The target is a bacterial MerR family transcriptional regulator: MTMPAKDEPFYQISQVSKLLGITSDRLRTYEEEGLIKPYRARHSKDGKRLFSQEEIEWLEIIRELIKLGVTIPVIRVFLSCKLKSGKAFLRAKDGDILKLIEKLYLHPVYRKLIS

The starting binder is a nanobody, numbered sequentially along its chain: QVQLVESGGGPVEAGGSLRLSCAASGRTSDILTMAWFRQAPGKEREFLSVLNLDVGYMSIADSVKGRFTMSRDPAKITVYLQMNGLKPEDTAVYYCAASNTNLLRLLRLPSGYDDWGQGTQVTVSS

Structure prediction before any mutation:
């Protein structure tokens, strides 16, 4: 079987749960909190969620932030901020958090969320 | 027990290409994941690529994205690393690793793997 394109919706929530060690209920919560918007076969809440490879990478970053103690409301505040050209406005004295936030701002999934 | 044998390394000129192979044998039915790492002299092992055989998910490190590609032969539990546009800084011993876990966070670290090949040397001349 040919591997899907990086942005192609392909993986079901149970497969993503296996890869990330995040329960399906927690993944549904991330969608409800606006951290991700996976493809739905019927464009409704009843349709099966399909995730792309890019979305799995995005969720890994979200998981790492949460493990470092960043709460979901704080992640949403970061995602609602816009990077100004030529400046970085989000700095953490703990360099790991800053690096992860910068990865989110540069990630293709971020563009989909703010569009 | 799982035995992993890498092949395909050797000298290559900068800008050239190599294709590494890793063949798994033994108790291969327990393998859920296979990966490529490399280790340059004086450095720690660096994650390059992972293929989860259970889900069919592949990921590659940003440092080699666009130049390296991982693929598989499902019939033989064999994985490949195609390396294009090679640079002198790619000079390293390349290792294949296998694991019975699906957790990607663990699988990007050498400690996530219990089974390793002997490594194959890649040397890129300028």
């Amino acid at each position: 079987m040919t591997m899907p394109a990086k942005d192609e919706p392909f993986y079901q929530i149970s497969q993503v749960s296996k890869l990330l060690g995040i329960t399906s209920d927690r993944l549904r919560t991330y969608e409800e909190e606006g951290l991700i918007k996976p493809y739905r076969a019927r464009h409704s809440k009843d349709g099966k969620r399909l995730f792309s490879q890019e979305e799995i990478e995005w969720l890994e970053i979200i998981r790492e932030l949460i493990k470092l103690g960043v709460t979901i409301p704080v992640i949403r505040v970061f995602l609602s901020c816009k990077l100004k050209s030529g400046k970085a406005f989000l700095r953490a004295k703990d360099g790991d958090i800053l690096k992860l936030i910068e990865k989110l701002y540069l990630h293709p999934v971020y563009r989909k969320l703010i569009s | 027990q799982v035995q992993l044998v890498e092949s395909g390394g050797g000298p290559v000129e900068a800008g050239g290409s190599l294709r590494l192979s890793c063949a798994a044998s033994g108790r291969t039915s327990d393998i859920l994941t296979m990966a490529w790492f490399r280790q340059a002299p004086g450095k720690e092992r660096e994650f390059l690529s992972v293929l989860n055989l259970d889900v069919g998910y592949m990921s590659i490190a940003d440092s080699v994205k666009g130049r390296f590609t991982m693929s598989r032969d499902p019939a033989k539990i064999t994985v490949y690393l195609q390396m294009n546009g090679l640079k002198p800084e790619d000079t390293a011993v390349y290792y294949c690793a296998a694991s019975n876990t699906n957790l990607l966070r663990l699988l990007r670290l050498p400690s996530g793997y219990d089974d390793w090949g002997q490594g194959t040397q890649v040397t890129v001349s300028s």

Every structure and binding outcome here comes from computation rather than experiment.

What happens when the binder's Tyr57 goes to Trp, Asn102 to Trp and Leu104 to Ile? Tyr57, in CDR2, rests against target Tyr11, Leu19, Gln53 and Ile56. In CDR3, Asn102 touches target Lys18, while Leu104 contacts target Leu19 and Glu60 and makes a backbone-to-backbone hydrogen bond with that leucine. The variant scores below the starting design, which remains the current lead. It has no reliable modelled pose, so the contacts cannot single out a cause.

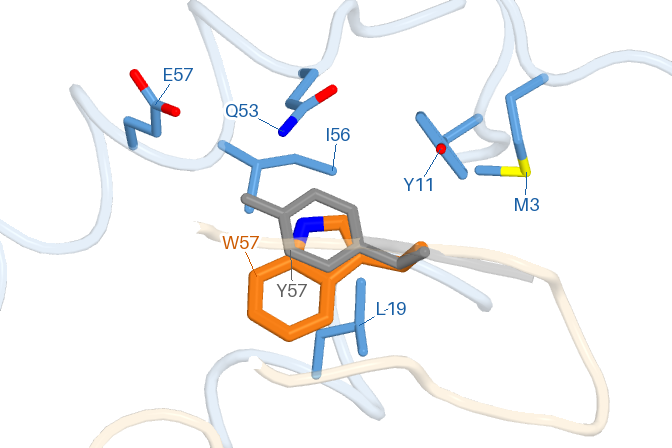
Tyr57 to Trp, overlaid on the earlier pose near target Tyr11, Leu19, Gln53 and Ile56, with the old side chain gray, the new one orange and target residues blue. Throughout, dashed lines are the polar contacts of just the one model drawn; the description keeps to bonds found in a majority of the models.

How do Asn52 to Asp, Leu103 to Tyr and Leu104 to Ile fare? Asn52 in CDR2 and Leu104 both lean on target Leu19, and Leu103 in CDR3 grazes the target from Lys18 to Gly21. Predicted binding is weaker, and the mutations are dropped. The pose is uncertain, though a new charge beside a hydrophobic leucine could be costly.

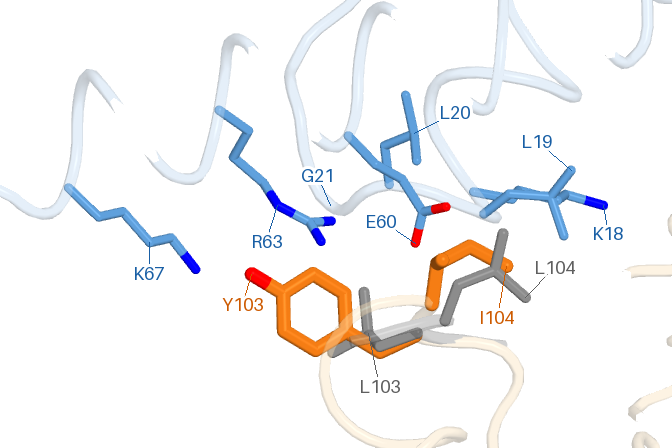
Leu104 to Ile and Leu103 to Tyr, overlaid on the earlier pose near target Lys18 to Gly21 and Glu60.

What about Asn52 to Pro, Met58 to Tyr and Arg108 to Lys? Asn52 touches target Leu19, Met58 in CDR2 has a backbone hydrogen bond to target Gln53, and Arg108 in CDR3 forms a salt bridge with target Glu60. This is a poorer predicted binder than the current lead, which stays. No clear pose emerges; proline may distort the loop, or lysine may pair less well with the glutamate.

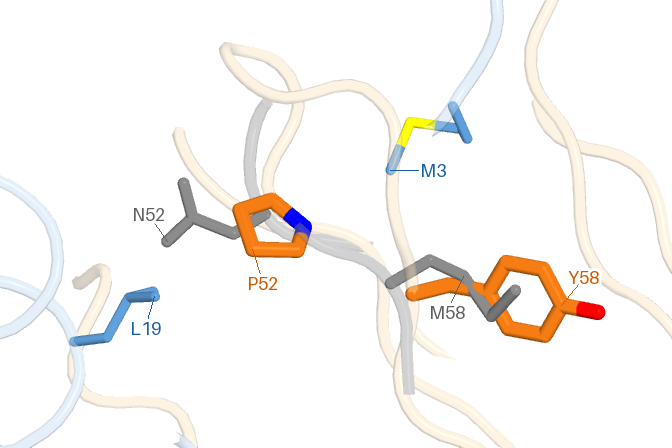
Met58 to Tyr and Asn52 to Pro, overlaid on the earlier pose near target Met3 and Leu19.

What follows from Gly56 to Leu with Asn102 to Trp? Gly56, in CDR2, offers a backbone hydrogen bond to target Tyr11, and Asn102 touches target Lys18. The pair is predicted to boost binding, and the variant becomes the current lead. Leu56 keeps the hydrogen bond and reaches target Met1 and Met3, while Trp102 spreads across target Gln15, Lys18 and Leu19. Binder Leu103 also settles against target Leu20. The added nonpolar contact plausibly outweighs the losses: binder Asn52 and Val55 leave target Leu19, and binder Asp54 gives up its salt bridge to target Lys18. This round cannot divide the credit between the mutations.

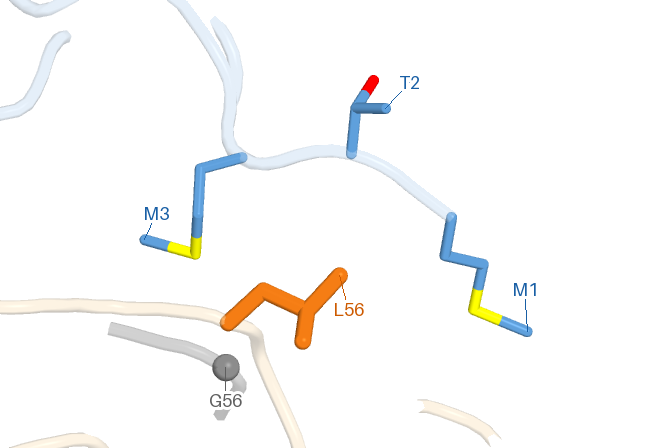
Gly56 to Leu beside target Met1, Thr2 and Met3.

What does Tyr57 to Trp do alone? The tyrosine lies against target Tyr11, Leu19, Gln53 and Ile56. The mutation is expected to hurt greatly and is not kept. There is no dependable pose to inspect, but the larger ring may fit poorly with the neighbouring binder residues as they stand.

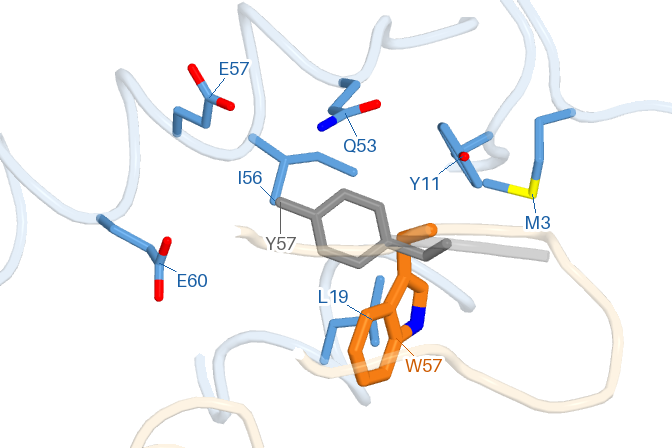
Tyr57 to Trp, overlaid on the earlier pose among target Tyr11, Leu19, Gln53 and Ile56.

How does the binder respond to Leu104 to Val and Arg108 to Asn? Leu104 holds target Leu19 through packing and a backbone hydrogen bond, and Arg108 pairs with target Glu60. The variant scores far below the current lead and is discarded. Its placement is unresolved. Valine has less reach and asparagine cannot form a salt bridge, so either could contribute.

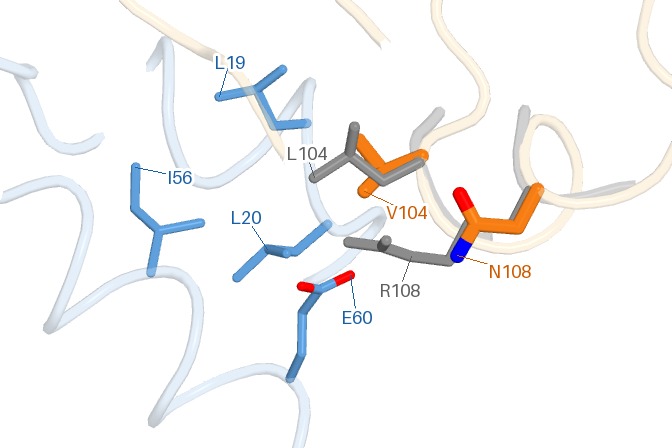
Leu104 to Val and Arg108 to Asn, overlaid on the earlier pose near target Leu19, Leu20, Ile56 and Glu60.

What comes of three CDR2 mutations, Leu51 to Met, Tyr57 to Asp and Met58 to Ile? Leu51 touches target Met3, Tyr57 covers target Tyr11, Leu19, Gln53 and Ile56, and the Met58 backbone bonds to target Gln53. Predicted binding is much weaker, so the current lead stands. With no trustworthy pose, one suspect is aspartate, which replaces an aromatic ring with a small charged group on a largely nonpolar patch.

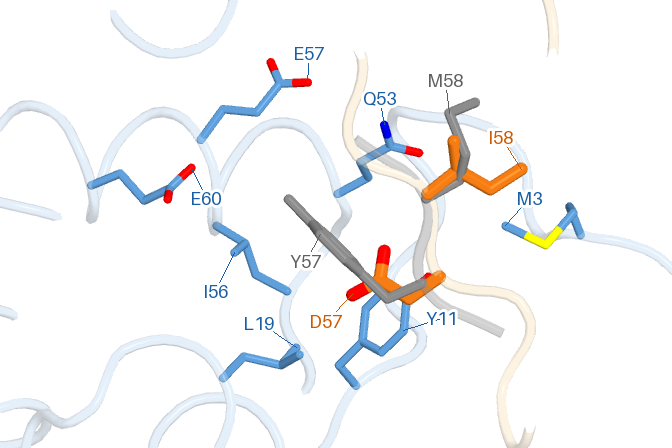
Tyr57 to Asp and Met58 to Ile, overlaid on the earlier pose near target Met3, Tyr11, Leu19, Gln53 and Ile56.

What is the effect of Leu32 to Lys? This CDR1 leucine has no lasting contact with the target. The variant is a better predicted binder and takes over as the current lead. Lys32 makes no stable contact either, so the interface does not explain the gain.

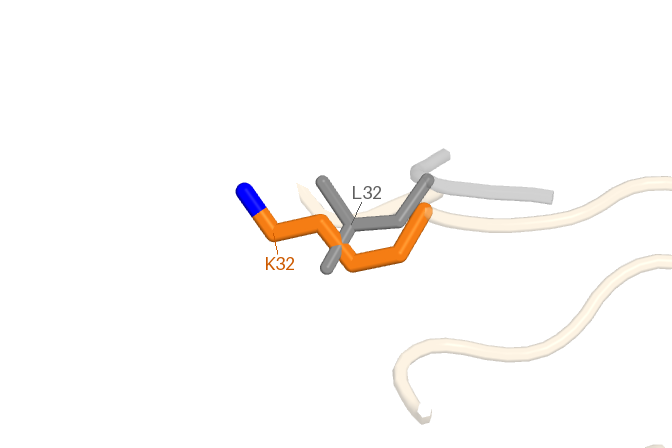
Leu32 to Lys, with no target residue near enough to be drawn.

Where do Trp102 to Asn and Leu109 to Thr leave the design? Trp102 spans target Gln15, Lys18 and Leu19, whereas Leu109 in CDR3 has no persistent target contact. Together they are predicted to diminish binding sharply, and neither is kept. Asn102 touches only target Lys18 and Thr109 stays off the target, although binder Val55 regains target Leu19. Losing the broad indole surface is the likely cost, but an indirect effect of Thr109 remains possible.

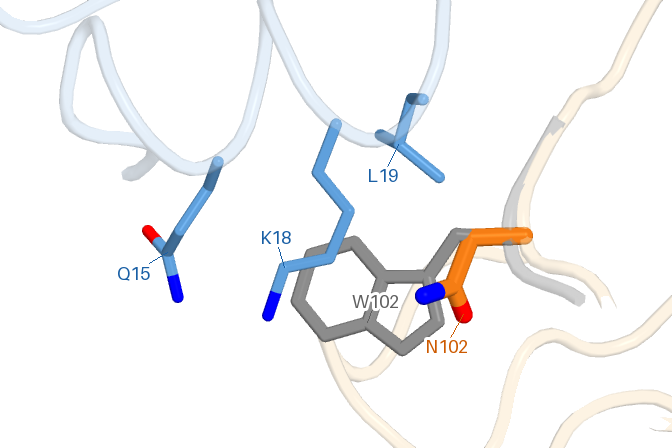
Trp102 to Asn beside target Gln15, Lys18 and Leu19.

What if CDR3 takes Leu104 to Gly, Arg105 to Tyr and Arg108 to Lys? Leu104 contacts target Leu19 and Glu60, Arg105 only brushes target Leu20, Glu60 and Lys67, and Arg108 makes the salt bridge to that same glutamate. The result is a far poorer predicted binder and is set aside. No firm pose is found. Glycine removes a packing side chain and may loosen the loop, though the other mutations could matter too.

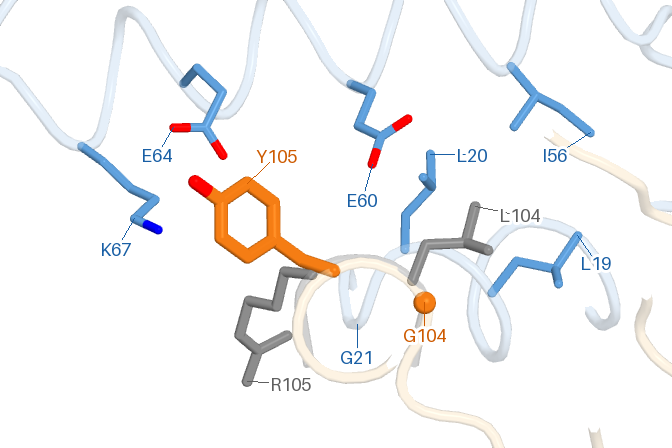
Arg105 to Tyr and Leu104 to Gly, overlaid on the earlier pose near target Leu19, Leu20, Glu60 and Lys67.

How do Tyr57 to Trp, Ser59 to Leu and Leu104 to Ile act together? Tyr57 touches target Tyr11, Leu19, Gln53 and Ile56, Ser59 in CDR2 has no regular target contact, and Leu104 meets target Leu19 and Glu60. The combination scores above the current lead and replaces it. Trp57 retains only target Tyr11 and Leu19, Leu59 skims target Gln53, and Ile104 keeps the leucine's contacts, including its backbone bond. Binder Leu56 gains target Phe10, and binder Met58 gains target Met3. CDR2 may sit more snugly as a whole. Since Trp57 alone was expected to hurt, its effect seems to depend on the accompanying mutations.

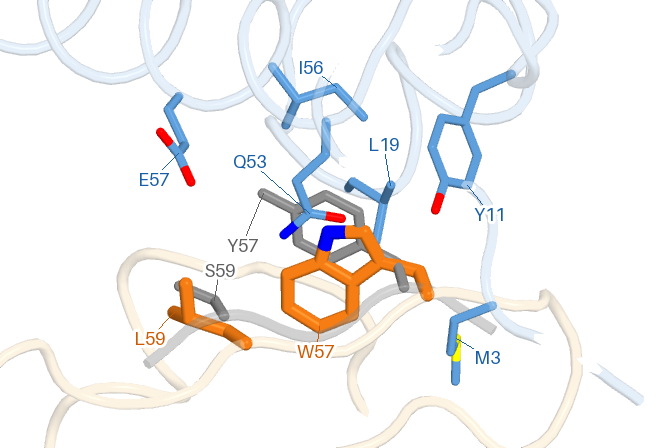
Tyr57 to Trp and Ser59 to Leu near target Met3, Tyr11, Leu19 and Gln53.

What do Arg105 to Tyr and Arg108 to Lys bring? Arg105 sits near the like charges of target Arg63 and Lys67, and Arg108 pairs with target Glu60. They are expected to hurt substantially and are not adopted. The pose is indeterminate. Any relief from repulsion may be outweighed by a poor tyrosine fit or by losing arginine's broad hydrogen-bonding group at 108.

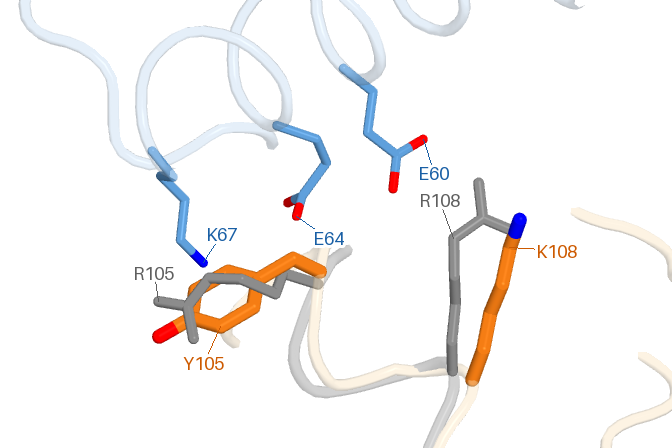
Arg105 to Tyr and Arg108 to Lys, overlaid on the earlier pose near target Glu60, Glu64 and Lys67.

How does the design take Leu103 to Thr and Ile104 to Val? Leu103 lightly touches target Lys18 to Gly21, while Ile104 bonds to the backbone of target Leu19 and presses on it and Glu60. Predicted binding is far weaker, leaving the current lead in place. No convincing pose results, but both side chains shrink, which may leave too little nonpolar surface against the target helix.

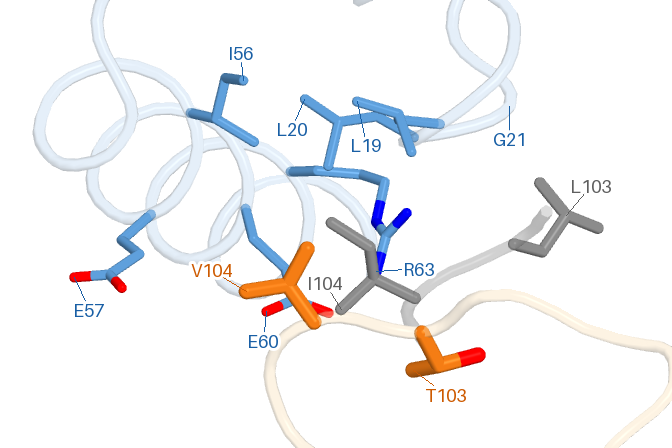
Ile104 to Val and Leu103 to Thr near target Leu19, Leu20, Gly21 and Glu60.

And Leu103 to Asp by itself? The leucine makes only glancing contact with target Lys18 to Gly21. The variant scores well below the current lead and is dropped. Although its pose is unsettled, a carboxylate may be hard to accommodate beside target Leu19 and Leu20, or leucine may help shape CDR3. Light contact does not make a position free to change.

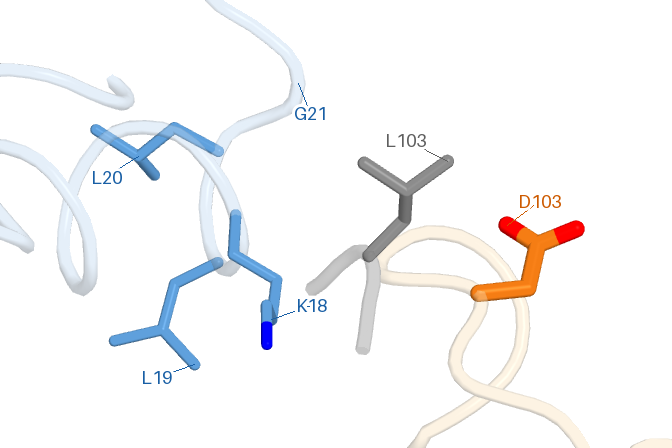
Leu103 to Asp beside target Lys18, Leu19, Leu20 and Gly21.

What results from Trp102 to Asn with Leu103 to Ser? Trp102 covers target Gln15, Lys18 and Leu19, and Leu103 skirts target Lys18 to Gly21. The pair is predicted to diminish binding greatly and is not carried forward. The binder shifts, giving Asn102 a backbone hydrogen bond to target Arg63 and Ser103 a hydrogen bond to target Glu60. Binder Asn52, Val55 and Leu59 pick up target Leu19, Lys18 and Gln53, respectively, but Val55 leaves target Tyr11 and binder Leu56 loses target Met3 and Phe10. The new polar bonds apparently cannot repay the lost nonpolar packing.

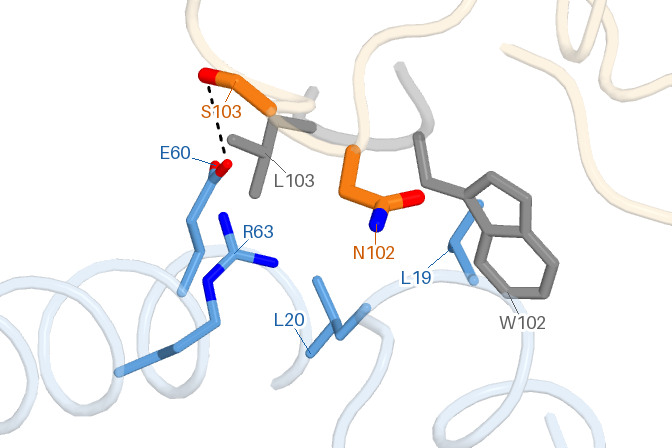
Trp102 to Asn and Leu103 to Ser, with the old binder overlaid on the new pose near target Leu19, Leu20, Glu60 and Arg63.

What happens with Trp57 to Tyr and Leu59 to Gln? Trp57 rests on target Tyr11 and Leu19, and Leu59 just reaches target Gln53. This variant is a poorer predicted binder, so the current lead is retained. Tyr57 recovers target Gln53 and Ile56, and Gln59 hydrogen-bonds to target Glu60. However, binder Met58 loses target Met3 and binder Ile104 loses target Glu60, suggesting that Trp57 and Leu59 together support their neighbours' packing.

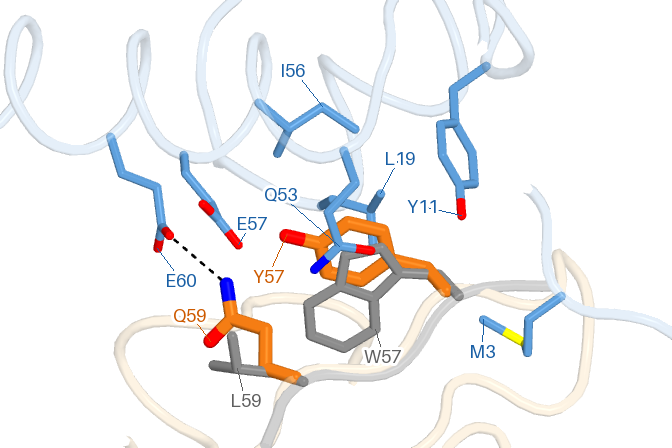
Trp57 to Tyr and Leu59 to Gln near target Tyr11, Leu19, Gln53, Ile56 and Glu60.

How do Trp102 to Asn and Ile104 to Leu compare? Trp102 lies over target Gln15, Lys18 and Leu19, and Ile104 meets target Leu19 and Glu60. Predicted binding is much weaker, and both are discarded. The pose is in doubt. Leu104 served in earlier leads, while every return to Asn102 has fared badly, so suspicion falls mainly on the missing tryptophan.

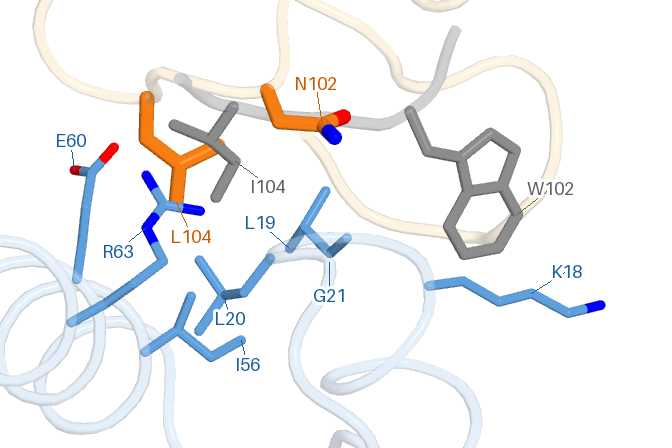
Ile104 to Leu and Trp102 to Asn near target Lys18, Leu19, Leu20 and Glu60.

What does Leu56 to Gly do? Leu56 nestles against target Met1, Met3, Pro4 and Phe10, and its backbone bonds to target Tyr11. The mutation is expected to hurt severely and is not kept. No secure pose remains. This single change shows that the prediction depends on Leu56, probably through its hydrophobic packing and perhaps by steadying the loop.

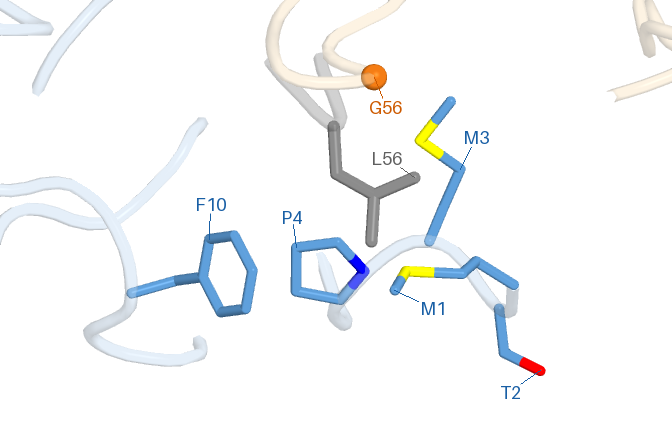
Leu56 to Gly, overlaid on the earlier pose near target Met1, Met3, Pro4 and Phe10.

The best design overall carries Leu32 to Lys, Gly56 to Leu, Tyr57 to Trp, Ser59 to Leu, Asn102 to Trp and Leu104 to Ile. It scores far above the start, and its predicted interface is moderately confident.

Its sequence is: QVQLVESGGGPVEAGGSLRLSCAASGRTSDIKTMAWFRQAPGKEREFLSVLNLDVLWMLIADSVKGRFTMSRDPAKITVYLQMNGLKPEDTAVYYCAASNTWLIRLLRLPSGYDDWGQGTQVTVSS

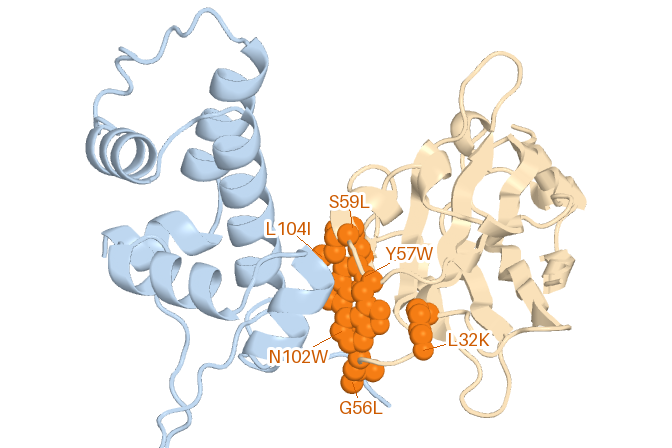
The final complex, with the target pale blue, the binder pale orange and side chains that differ from the start as orange spheres.

What does this target want from a binder? The predictions favor nonpolar packing from CDR2 and CDR3, with backbone hydrogen bonds from binder positions 56, 58 and 104 to target Tyr11, Gln53 and Leu19, respectively. In CDR2 they favor leucine at 56 against the target's N-terminal residues, flanked by Val55 and Met58, and an aromatic ring at 57 over target Tyr11 and Leu19. Tryptophan is favored there only alongside Leu59 and Ile104. In CDR3 they favor tryptophan at 102 across target Gln15, Lys18 and Leu19, leucine at 103, isoleucine or leucine at 104, and arginine at 108 facing target Glu60, though 102, 104 and 108 were never changed alone. Lys32 is favored for reasons the contacts do not reveal.

The clearest things to avoid are glycine at 56 and aspartate at 103. Combinations that shrink 102 or 104, replace Arg108, or trade nonpolar packing for extra hydrogen bonds are also disfavored. Binder Lys65 remains near target Lys6, and binder Arg105 near target Arg63 and Lys67, but no round shows a predicted gain from removing those like charges.